The target is a ferredoxin (modular protein) from Chromatiaceae, possibly one domain of it: MISKVEVIDVACIGCGTCWVACPQAFKEHDIGDDLKALPTGGLGDQHIMRAAAEGCPTLAISLLDEAGLLLFPSEEARAALRASSDW

The starting binder is an antibody Fv: VH: QVQLVESGGGVVQPGRSLRLSCAASGFTLSKKFMHWVRQAPGKGLEWVAIILMNGGPTYYADSVKGRFTISRDNSKNTLHLQMNSLRAEDTAIYYCARDVFTPRSGSSSLGMDVWGQGTTVTVSS VL: QSVLTQPPSVSEAPRQRVTISCSGSSSNSGRRRRNWYQQFPGKAPKLLIYYNNNRPSGVSDRFSGSKSGTSASLAISGLQSEDEAYYYCAARDGSDNSVVFGGGTKLTVL

The predicted pose of the binder on its target:
Amino acid sequence: MISKVEVIDVACIGCGTCWVACPQAFKEHDIGDDLKALPTGGLGDQHIMRAAAEGCPTLAISLLDEAGLLLFPSEEARAALRASSDW
Amino acid sequence: QVQLVESGGGVVQPGRSLRLSCAASGFTLSKKFMHWVRQAPGKGLEWVAIILMNGGPTYYADSVKGRFTISRDNSKNTLHLQMNSLRAEDTAIYYCARDVFTPRSGSSSLGMDVWGQGTTVTVSS
Amino acid sequence: QSVLTQPPSVSEAPRQRVTISCSGSSSNSGRRRRNWYQQFPGKAPKLLIYYNNNRPSGVSDRFSGSKSGTSASLAISGLQSEDEAYYYCAARDGSDNSVVFGGGTKLTVL
Repeated sequence: MISKVEVIDVACIGCGTCWVACPQAFKEHDIGDDLKALPTGGLGDQHIMRAAAEGCPTLAISLLDEAGLLLFPSEEARAALRASSDW
Repeated sequence: QVQLVESGGGVVQPGRSLRLSCAASGFTLSKKFMHWVRQAPGKGLEWVAIILMNGGPTYYADSVKGRFTISRDNSKNTLHLQMNSLRAEDTAIYYCARDVFTPRSGSSSLGMDVWGQGTTVTVSS
Repeated sequence: QSVLTQPPSVSEAPRQRVTISCSGSSSNSGRRRRNWYQQFPGKAPKLLIYYNNNRPSGVSDRFSGSKSGTSASLAISGLQSEDEAYYYCAARDGSDNSVVFGGGTKLTVL
């Protein structure tokens, strides 16, 4: 069960996909020079939150259970993304 | 050596379609954000479209939304722009461009650090 | 309507300093980071500055960028005849990943 969402600030590009799809869990945050996503502190539908995290082009969204264990992304998925010559 | 080469431009009548290609060498295209930018004769630069990395979403300028589709073929390391329902105002040189962004930089400035030479599209009756 | 406003032209003598302004409104792209491009006639644009003040590798330190609020500037010091070109500012537009370019500034070296 997803009980927390987190956004890795430096990885977020502010594309808006997550906060449009799941406004219960994600919000737009305007920091002047940049636009980033932030958690609202609330939760949305479990499937919608999962889809938002999986659809994030930079894997900037972490999904955690009530014990704080990482449900998504896998360490393998993040490592694969970082292994590119451009990460 | 990093390089982008556009192709597929030509002269077409209004209402017709054209498909542009951009061959990338020296980097893996799917691991970068990629743009199309156009420039009408004697005019400034106009951004057209972006495709984000790793199968990420696409975004379009309002002037082309619903008519143009940006895509890439990872097996051939090529970027494409499908242009449907062409209008006279689409006449321009079309550039493909690589975004400077890396997660290591911590920046999403949407700056374009590598450009192709451009391919010319002329829409006239 | 998101607009970045640049002067149509600027001119200055060799070895002097010139600045090119890029102003936006506070409502959208004017608040965002600026990128700057140089374009010679018949050539593709070249990135000079990204994220307000960063130079890509290979760009001379004679080029510098700054931004305060919704106003940004490109400065070129030690002006050379080879600097004659068009200069465009650009910024992110809206809450999506769209880009707006300024109208461009023609630099003439006297």

H: and L: mark the binder's heavy and light chains, and target residues have no prefix. Numbering runs sequentially along each chain, with no antibody scheme. All structures and binding effects here are computed, not measured.

The site is mostly loops. At the start, its acidic stretch of Asp30, Asp33 and Asp34 forms salt bridges with L:Arg31, L:Arg32, L:Arg33 and L:Lys67. The heavy chain rests against Ile13, Cys15 and Thr58 and reaches the target's tail, from Ser84 to Trp87. Each variant is compared with the reference, the best design so far, which is initially this Fv.

## A leucine in CDR-H3

What does changing H:glycine 106 to leucine do to the strength of the complex? It is predicted to strengthen it, and this variant becomes the reference.

The glycine only grazes Val10, and the leucine grazes Val10 and Ile13. Elsewhere, L:Ser95 gains hydrogen bonds to Trp19 and Glu28, and L:Arg33 to the Asp33 backbone, while H:Tyr59 loses its bond to Cys15. The benefit may therefore be indirect.

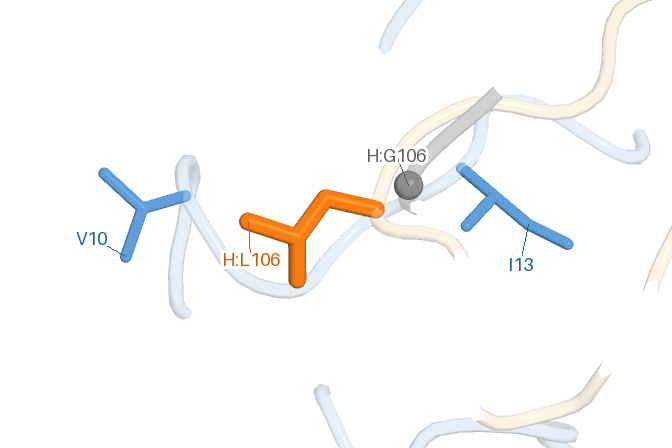
H:glycine 106 to leucine near Val10 and Ile13, with the old side chain gray, the new one orange and target residues blue. Throughout, dashed lines are the polar contacts of just the one model drawn; the discussion ignores those that don't recur across predictions.

## Two heavy-chain phenylalanines

How would you characterise binding after changing H:phenylalanine 33 to methionine and H:phenylalanine 101 to tryptophan? Predicted binding is about the same, so the reference stays.

H:Met33 brushes Ile13, where the phenylalanine has no stable contact. H:Trp101 keeps the packing on Ile13 but trades Pro57 for Thr58. Hydrogen bonds come and go elsewhere, suggesting an even exchange.

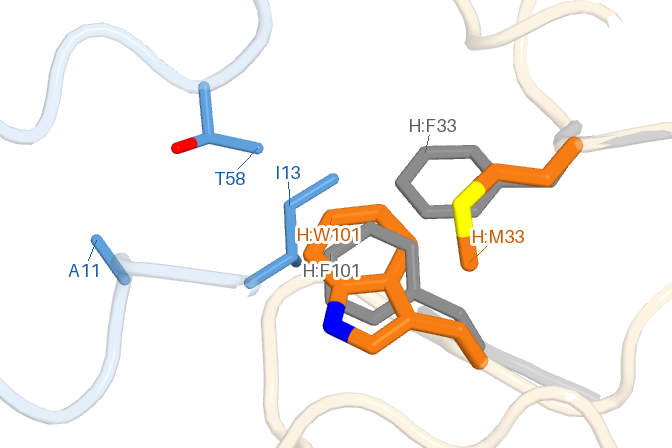
H:phenylalanine 33 to methionine and H:phenylalanine 101 to tryptophan, with Ala11, Ile13 and Thr58.

## Smaller residues in CDR-H3

Does changing H:arginine 104 to glycine and H:leucine 106 to serine give a gain-of-binding variant? No, it is predicted to lose binding heavily, and is set aside.

In the reference, H:Arg104 hydrogen-bonds to the Ser84 backbone and lies against Ser85 and Trp87. The variant cannot be placed reliably on the target. Losing that hold on the tail is a plausible cause, but the edits are not separated.

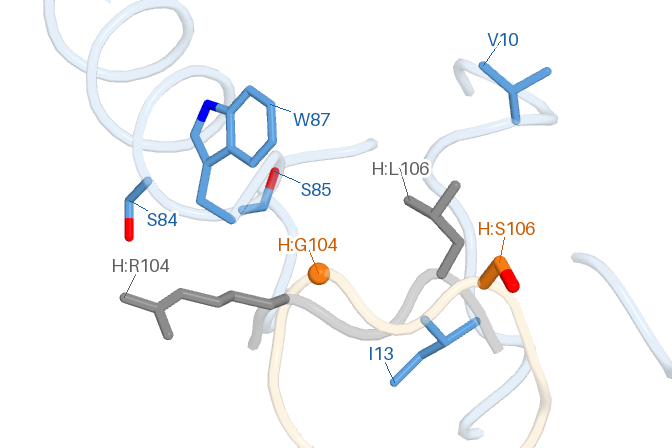
H:arginine 104 to glycine and H:leucine 106 to serine, overlaid on the reference pose beside Val10, Ile13, Ser84, Ser85 and Trp87.

## A proline in CDR-L3

How does changing L:aspartate 96 to proline affect recognition of the target? Modelled recognition looks essentially the same, and the reference stands.

The aspartate only skims Val20, and the proline makes no lasting contact. Neighbouring L:Ser95 loses its bonds to Trp19 and Glu28, which suggests that they contribute little.

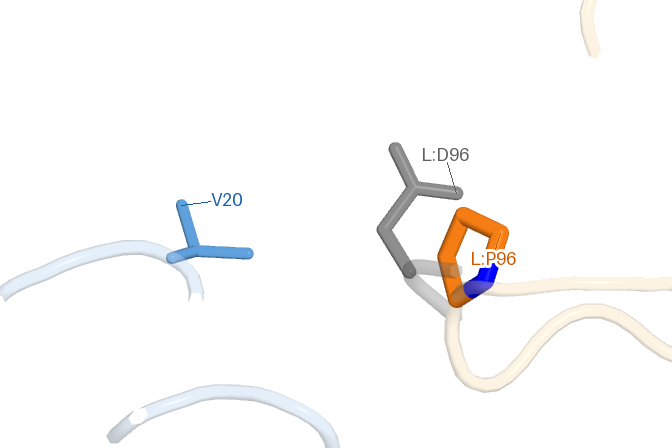
L:aspartate 96 to proline beside Val20.

## A methionine in CDR-H1

What would you predict for complex formation with H:phenylalanine 33 to methionine alone? It is predicted to be largely unaffected, so the phenylalanine stays.

The methionine again brushes Ile13. H:Leu52 gains packing on Ile13 and H:Tyr59 regains its Cys15 bond, but H:Pro57 leaves Thr17 and L:Ser95 leaves Trp19. Either hydrophobic side chain seems acceptable in this pose.

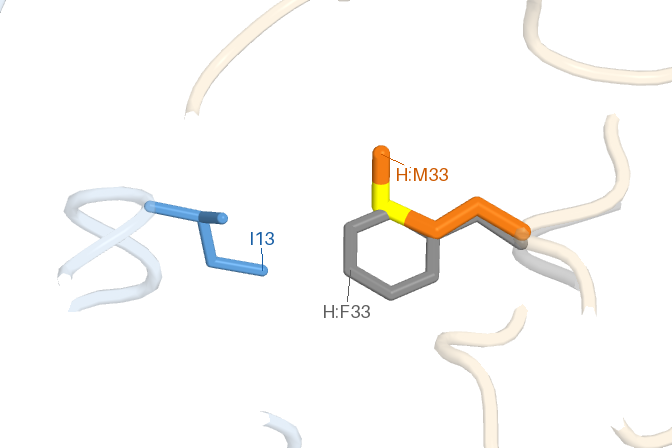
H:phenylalanine 33 to methionine beside Ile13.

## Redistributing bulk in CDR-H3

Is a variant with H:phenylalanine 101 to tryptophan and H:leucine 106 to glycine expected to keep, gain or lose binding? A large gain is expected, and it becomes the reference.

The pose shifts. Where the phenylalanine meets Ile13 and Pro57, the broader ring covers Ala11, Ile13 and Thr58. The H:Gly106 backbone now hydrogen-bonds to Lys36, and that of H:Ser108 to Asp34.

Only H:Trp101 distinguishes this design from the start, yet it brings no gain alongside H:Met33 and H:Leu106. It may need the flexible glycine to let the loop settle.

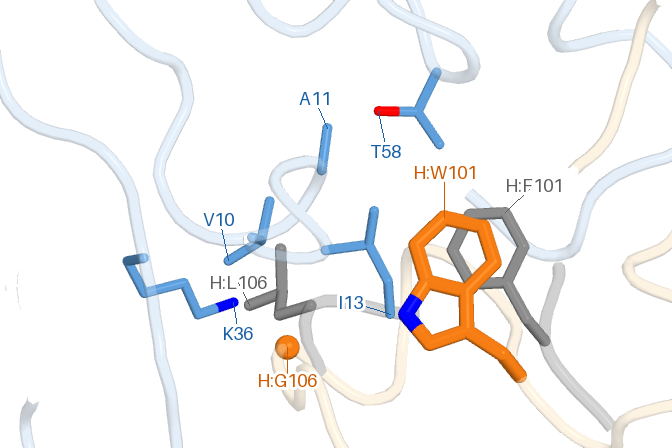
H:phenylalanine 101 to tryptophan and H:leucine 106 to glycine, with Val10, Ala11, Ile13, Lys36 and Thr58.

## The CDR-L3 proline revisited

What does L:aspartate 96 to proline do to the strength of this complex? It is predicted to weaken it greatly, so the aspartate stays.

The aspartate has no stable contact, whereas the proline presses on Cys15. Meanwhile L:Lys67 loses its salt bridge to Asp33, perhaps because a stiffer loop seats the light chain differently. An edit that is neutral in one background can be costly in another.

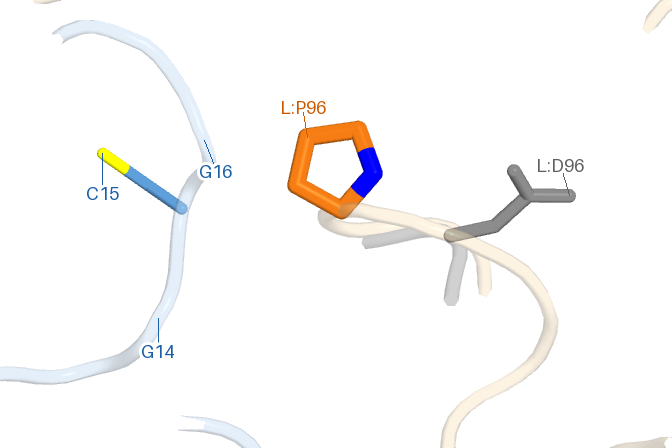
L:aspartate 96 to proline near Gly14, Cys15 and Gly16.

## Hydrophobic swaps in two loops

How does binding fare with H:proline 57 to phenylalanine and H:leucine 110 to methionine? Predicted binding is impaired, and neither edit is kept.

H:Phe57 lies against Thr17 and Gly55, giving up the proline's contact with the target's Pro57. H:Met110 loses the leucine's faint touch on Ile13. The new packing apparently fails to compensate, though either edit could be responsible.

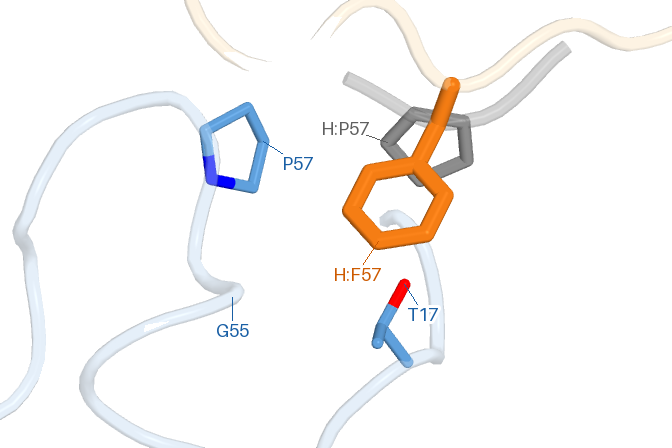
H:proline 57 to phenylalanine with the target's Thr17, Gly55 and Pro57.

## Two heavy-chain prolines

Should H:proline 57 to asparagine with H:proline 103 to arginine count as a gain-of-binding variant? Yes, it gains predicted binding and becomes the reference.

H:Asn57 exchanges packing on the target's Pro57 for a hydrogen bond to Thr17. H:Arg103 keeps Trp87, trades Ser85 for Ala11 and bonds to the Thr58 backbone. Both residues can donate hydrogen bonds, as proline cannot, which may explain their joint benefit.

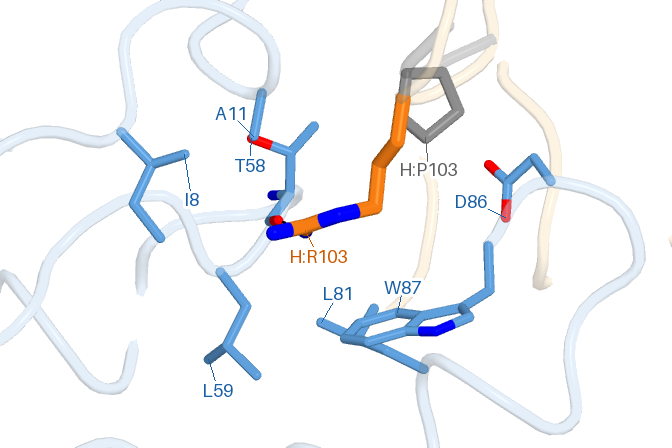
H:proline 103 to arginine among target residues including Ala11, Thr58 and Trp87.

## Nonpolar residues at the same positions

What happens to recognition with H:asparagine 57 to leucine and H:arginine 103 to proline? Modelled recognition suffers, and the reference holds.

H:Leu57 rests on the target's Pro57, and H:Pro103 keeps only Trp87. The bonds to Thr17 and Thr58 disappear, supporting the idea that packing alone serves this pair of positions less well.

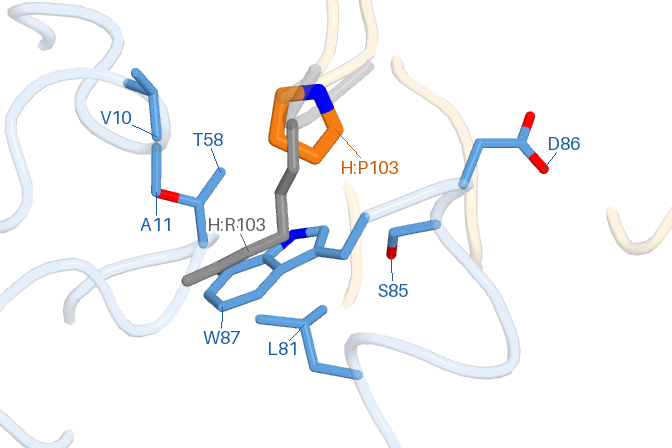
H:arginine 103 to proline among target residues including Ala11, Thr58 and Trp87.

## Starting residues in CDR-H3

Is complex formation favoured by H:tryptophan 101 to phenylalanine with H:arginine 103 to proline? It is predicted to be strongly disfavoured, so both edits are dropped.

H:Phe101 still meets Ile13 and Thr58, but neither position reaches Ala11. Thr58 also loses the arginine's bond and its contact with H:Phe33. The fall exceeds that of the previous variant, which shares the proline, hinting that the larger ring matters.

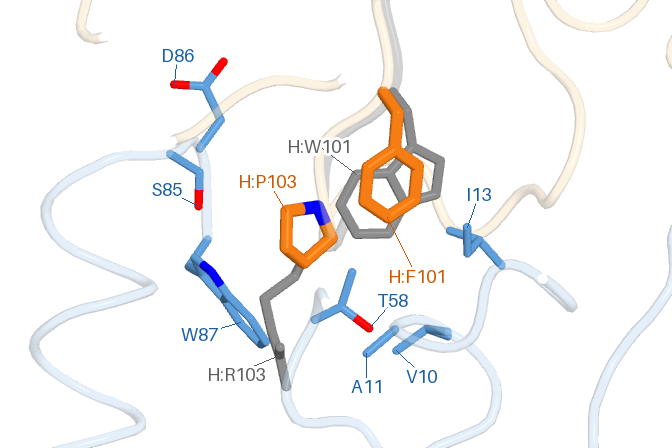
H:tryptophan 101 to phenylalanine and H:arginine 103 to proline near Ala11, Ile13, Thr58 and Trp87.

## Longer polar side chains

Would you expect H:lysine 31 to arginine with H:serine 107 to glutamine to keep, gain or lose binding? A loss is predicted, and the reference is unchanged.

Lysine and arginine alike only skim Ser84. The glutamine, however, loses the serine's hydrogen bond to Asp34, and the flanking backbone bonds to Lys36 and Asp34 go too. A short side chain probably fits this stretch better.

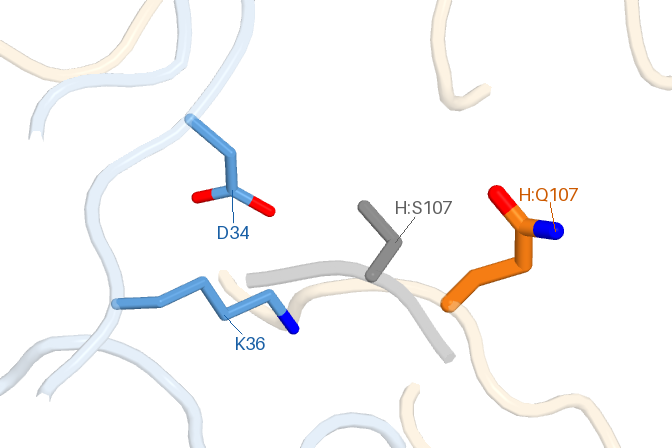
H:serine 107 to glutamine with Asp34 and Lys36.

## An edit on each chain

What do H:glycine 106 to serine and L:arginine 33 to tyrosine do to the strength of the complex? They are predicted to weaken it sharply, and are not kept.

L:Tyr33 retains the backbone bond to Asp33 and lies against Asp33 and Asp34, but being uncharged, it cannot replace the arginine's salt bridges. H:Ser106 loses the Lys36 bond, and H:Ser107 and H:Ser108 lose bonds to Asp34. Either chain's losses could account for the result.

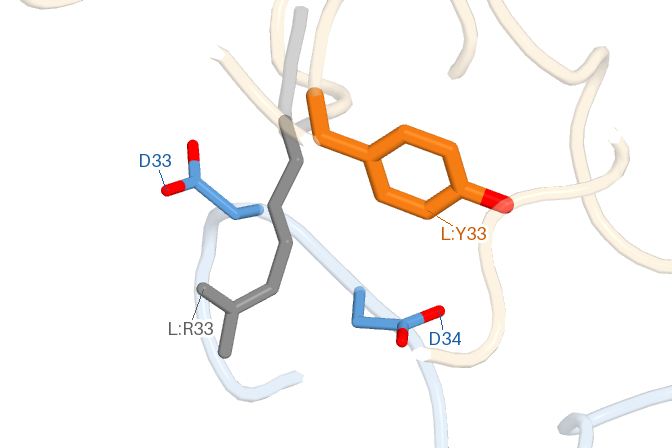
L:arginine 33 to tyrosine with Asp33 and Asp34.

## Larger residues in CDR-H2 and CDR-H3

How would you describe binding after H:methionine 53 to tryptophan and H:serine 108 to asparagine? Computed binding is severely impaired, so the reference stays.

H:Trp53 keeps the methionine's contact with Thr58 and adds Leu81. H:Asn108 stays against Ile13 and bonds to its backbone, but gives up the serine's hydrogen bonds to Asp34 and Leu35. That loss seems the likelier cause, although the tryptophan is not tested alone.

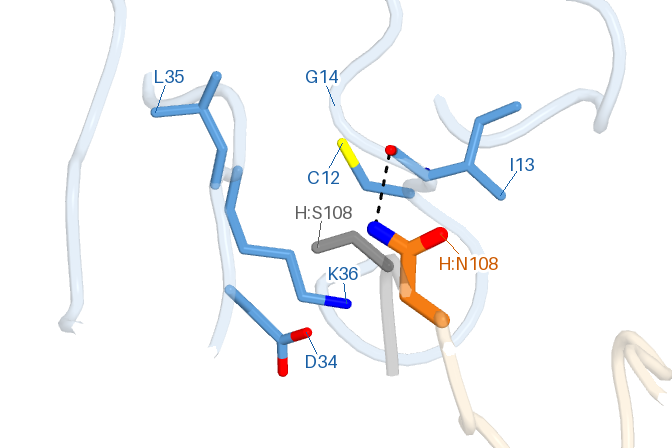
H:serine 108 to asparagine among target residues including Ile13, Asp34 and Leu35.

## Rings in CDR-H3

Is H:threonine 102 to proline with H:serine 107 to tryptophan a gain-of-binding variant? No, a large loss is predicted, and it is discarded.

The proline loses the threonine's slight contact with Asp86, while the tryptophan swaps the Asp34 hydrogen bond for packing on Val10. H:Trp101 also leaves Ala11 and H:Arg103 loses its Thr58 bond, suggesting a disturbance along the loop.

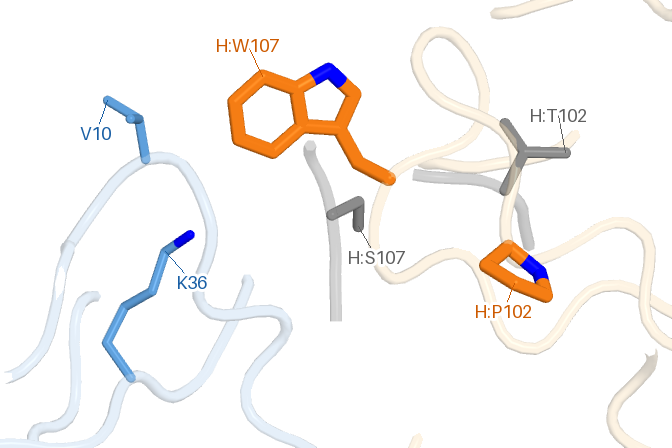
H:threonine 102 to proline and H:serine 107 to tryptophan, with Val10 and Lys36.

## Two light-chain arginines

How well is the target recognised after L:arginine 31 to glycine and L:arginine 92 to methionine? Predicted recognition suffers badly, so both arginines remain.

L:Gly31 forfeits the Asp30 salt bridge and merely brushes Gly32 and Asp33. L:Met92 grazes Ile13 without the arginine's hydrogen bonds to the Ile13 and Gly14 backbone. Extra packing by L:Arg32 appears to be a poor substitute for these polar links.

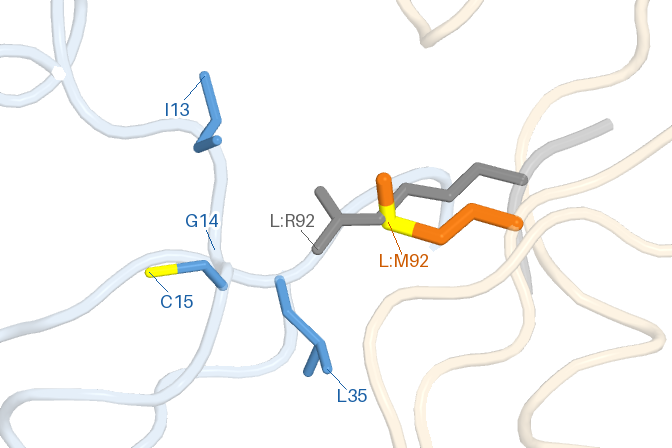
L:arginine 92 to methionine with Ile13, Gly14, Cys15 and Leu35.

## An aromatic and an acid

What do you predict for complex formation with H:leucine 52 to phenylalanine and H:serine 108 to aspartate? It is predicted to be strongly disfavoured, and neither edit is adopted.

H:Phe52 keeps the target's Pro57 and adds Ile13, but H:Asp108 holds none of the serine's contacts. The pose shifts, and H:Gly106 loses its Lys36 bond. Repulsion between the new carboxylate and Asp34 is a reasonable inference, though the phenylalanine may contribute.

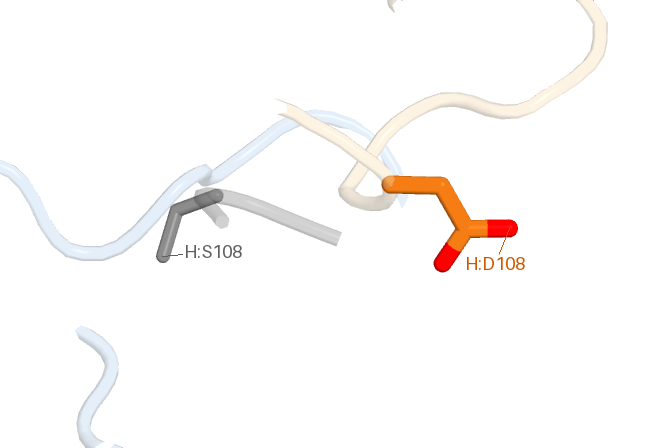
H:serine 108 to aspartate, with no target residue near enough to be drawn.

## What this target wants

The best design overall carries H:proline 57 to asparagine, H:phenylalanine 101 to tryptophan and H:proline 103 to arginine: VH: QVQLVESGGGVVQPGRSLRLSCAASGFTLSKKFMHWVRQAPGKGLEWVAIILMNGGNTYYADSVKGRFTISRDNSKNTLHLQMNSLRAEDTAIYYCARDVWTRRSGSSSLGMDVWGQGTTVTVSS VL: QSVLTQPPSVSEAPRQRVTISCSGSSSNSGRRRRNWYQQFPGKAPKLLIYYNNNRPSGVSDRFSGSKSGTSASLAISGLQSEDEAYYYCAARDGSDNSVVFGGGTKLTVL

It is predicted to bind far better than the start, with a confidently modelled interface.

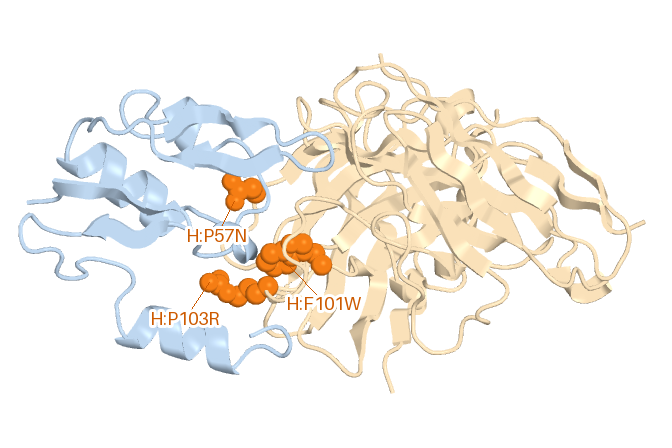
The final complex, with the target pale blue, the binder pale orange and side chains that differ from the start as orange spheres.

The predictions favour positive charge facing Asp30, Asp33 and Asp34, supplied by L:Arg31, L:Arg32, L:Arg33 and L:Lys67. Over Ala11, Ile13 and Thr58 they favour a broad aromatic, H:Trp101, with hydrophobic support from H:Phe33, H:Leu52 and H:Met53. Around that patch they favour hydrogen-bonding side chains: H:Asn57 for Thr17, H:Arg103 for the Thr58 backbone and L:Arg92 for the backbone of Ile13 and Gly14. Against Asp34, Leu35 and Lys36 they favour the small residues H:Gly106, H:Ser107 and H:Ser108.

In this pose, the predictions argue against bulk or negative charge in that small-residue stretch, against removing the light chain's contacting arginines, and against proline in place of L:Asp96. Most of these lessons come from paired edits, so individual contributions remain uncertain. Still, variants that trade salt bridges or hydrogen bonds at the acidic stretch for extra packing are repeatedly predicted to bind less well.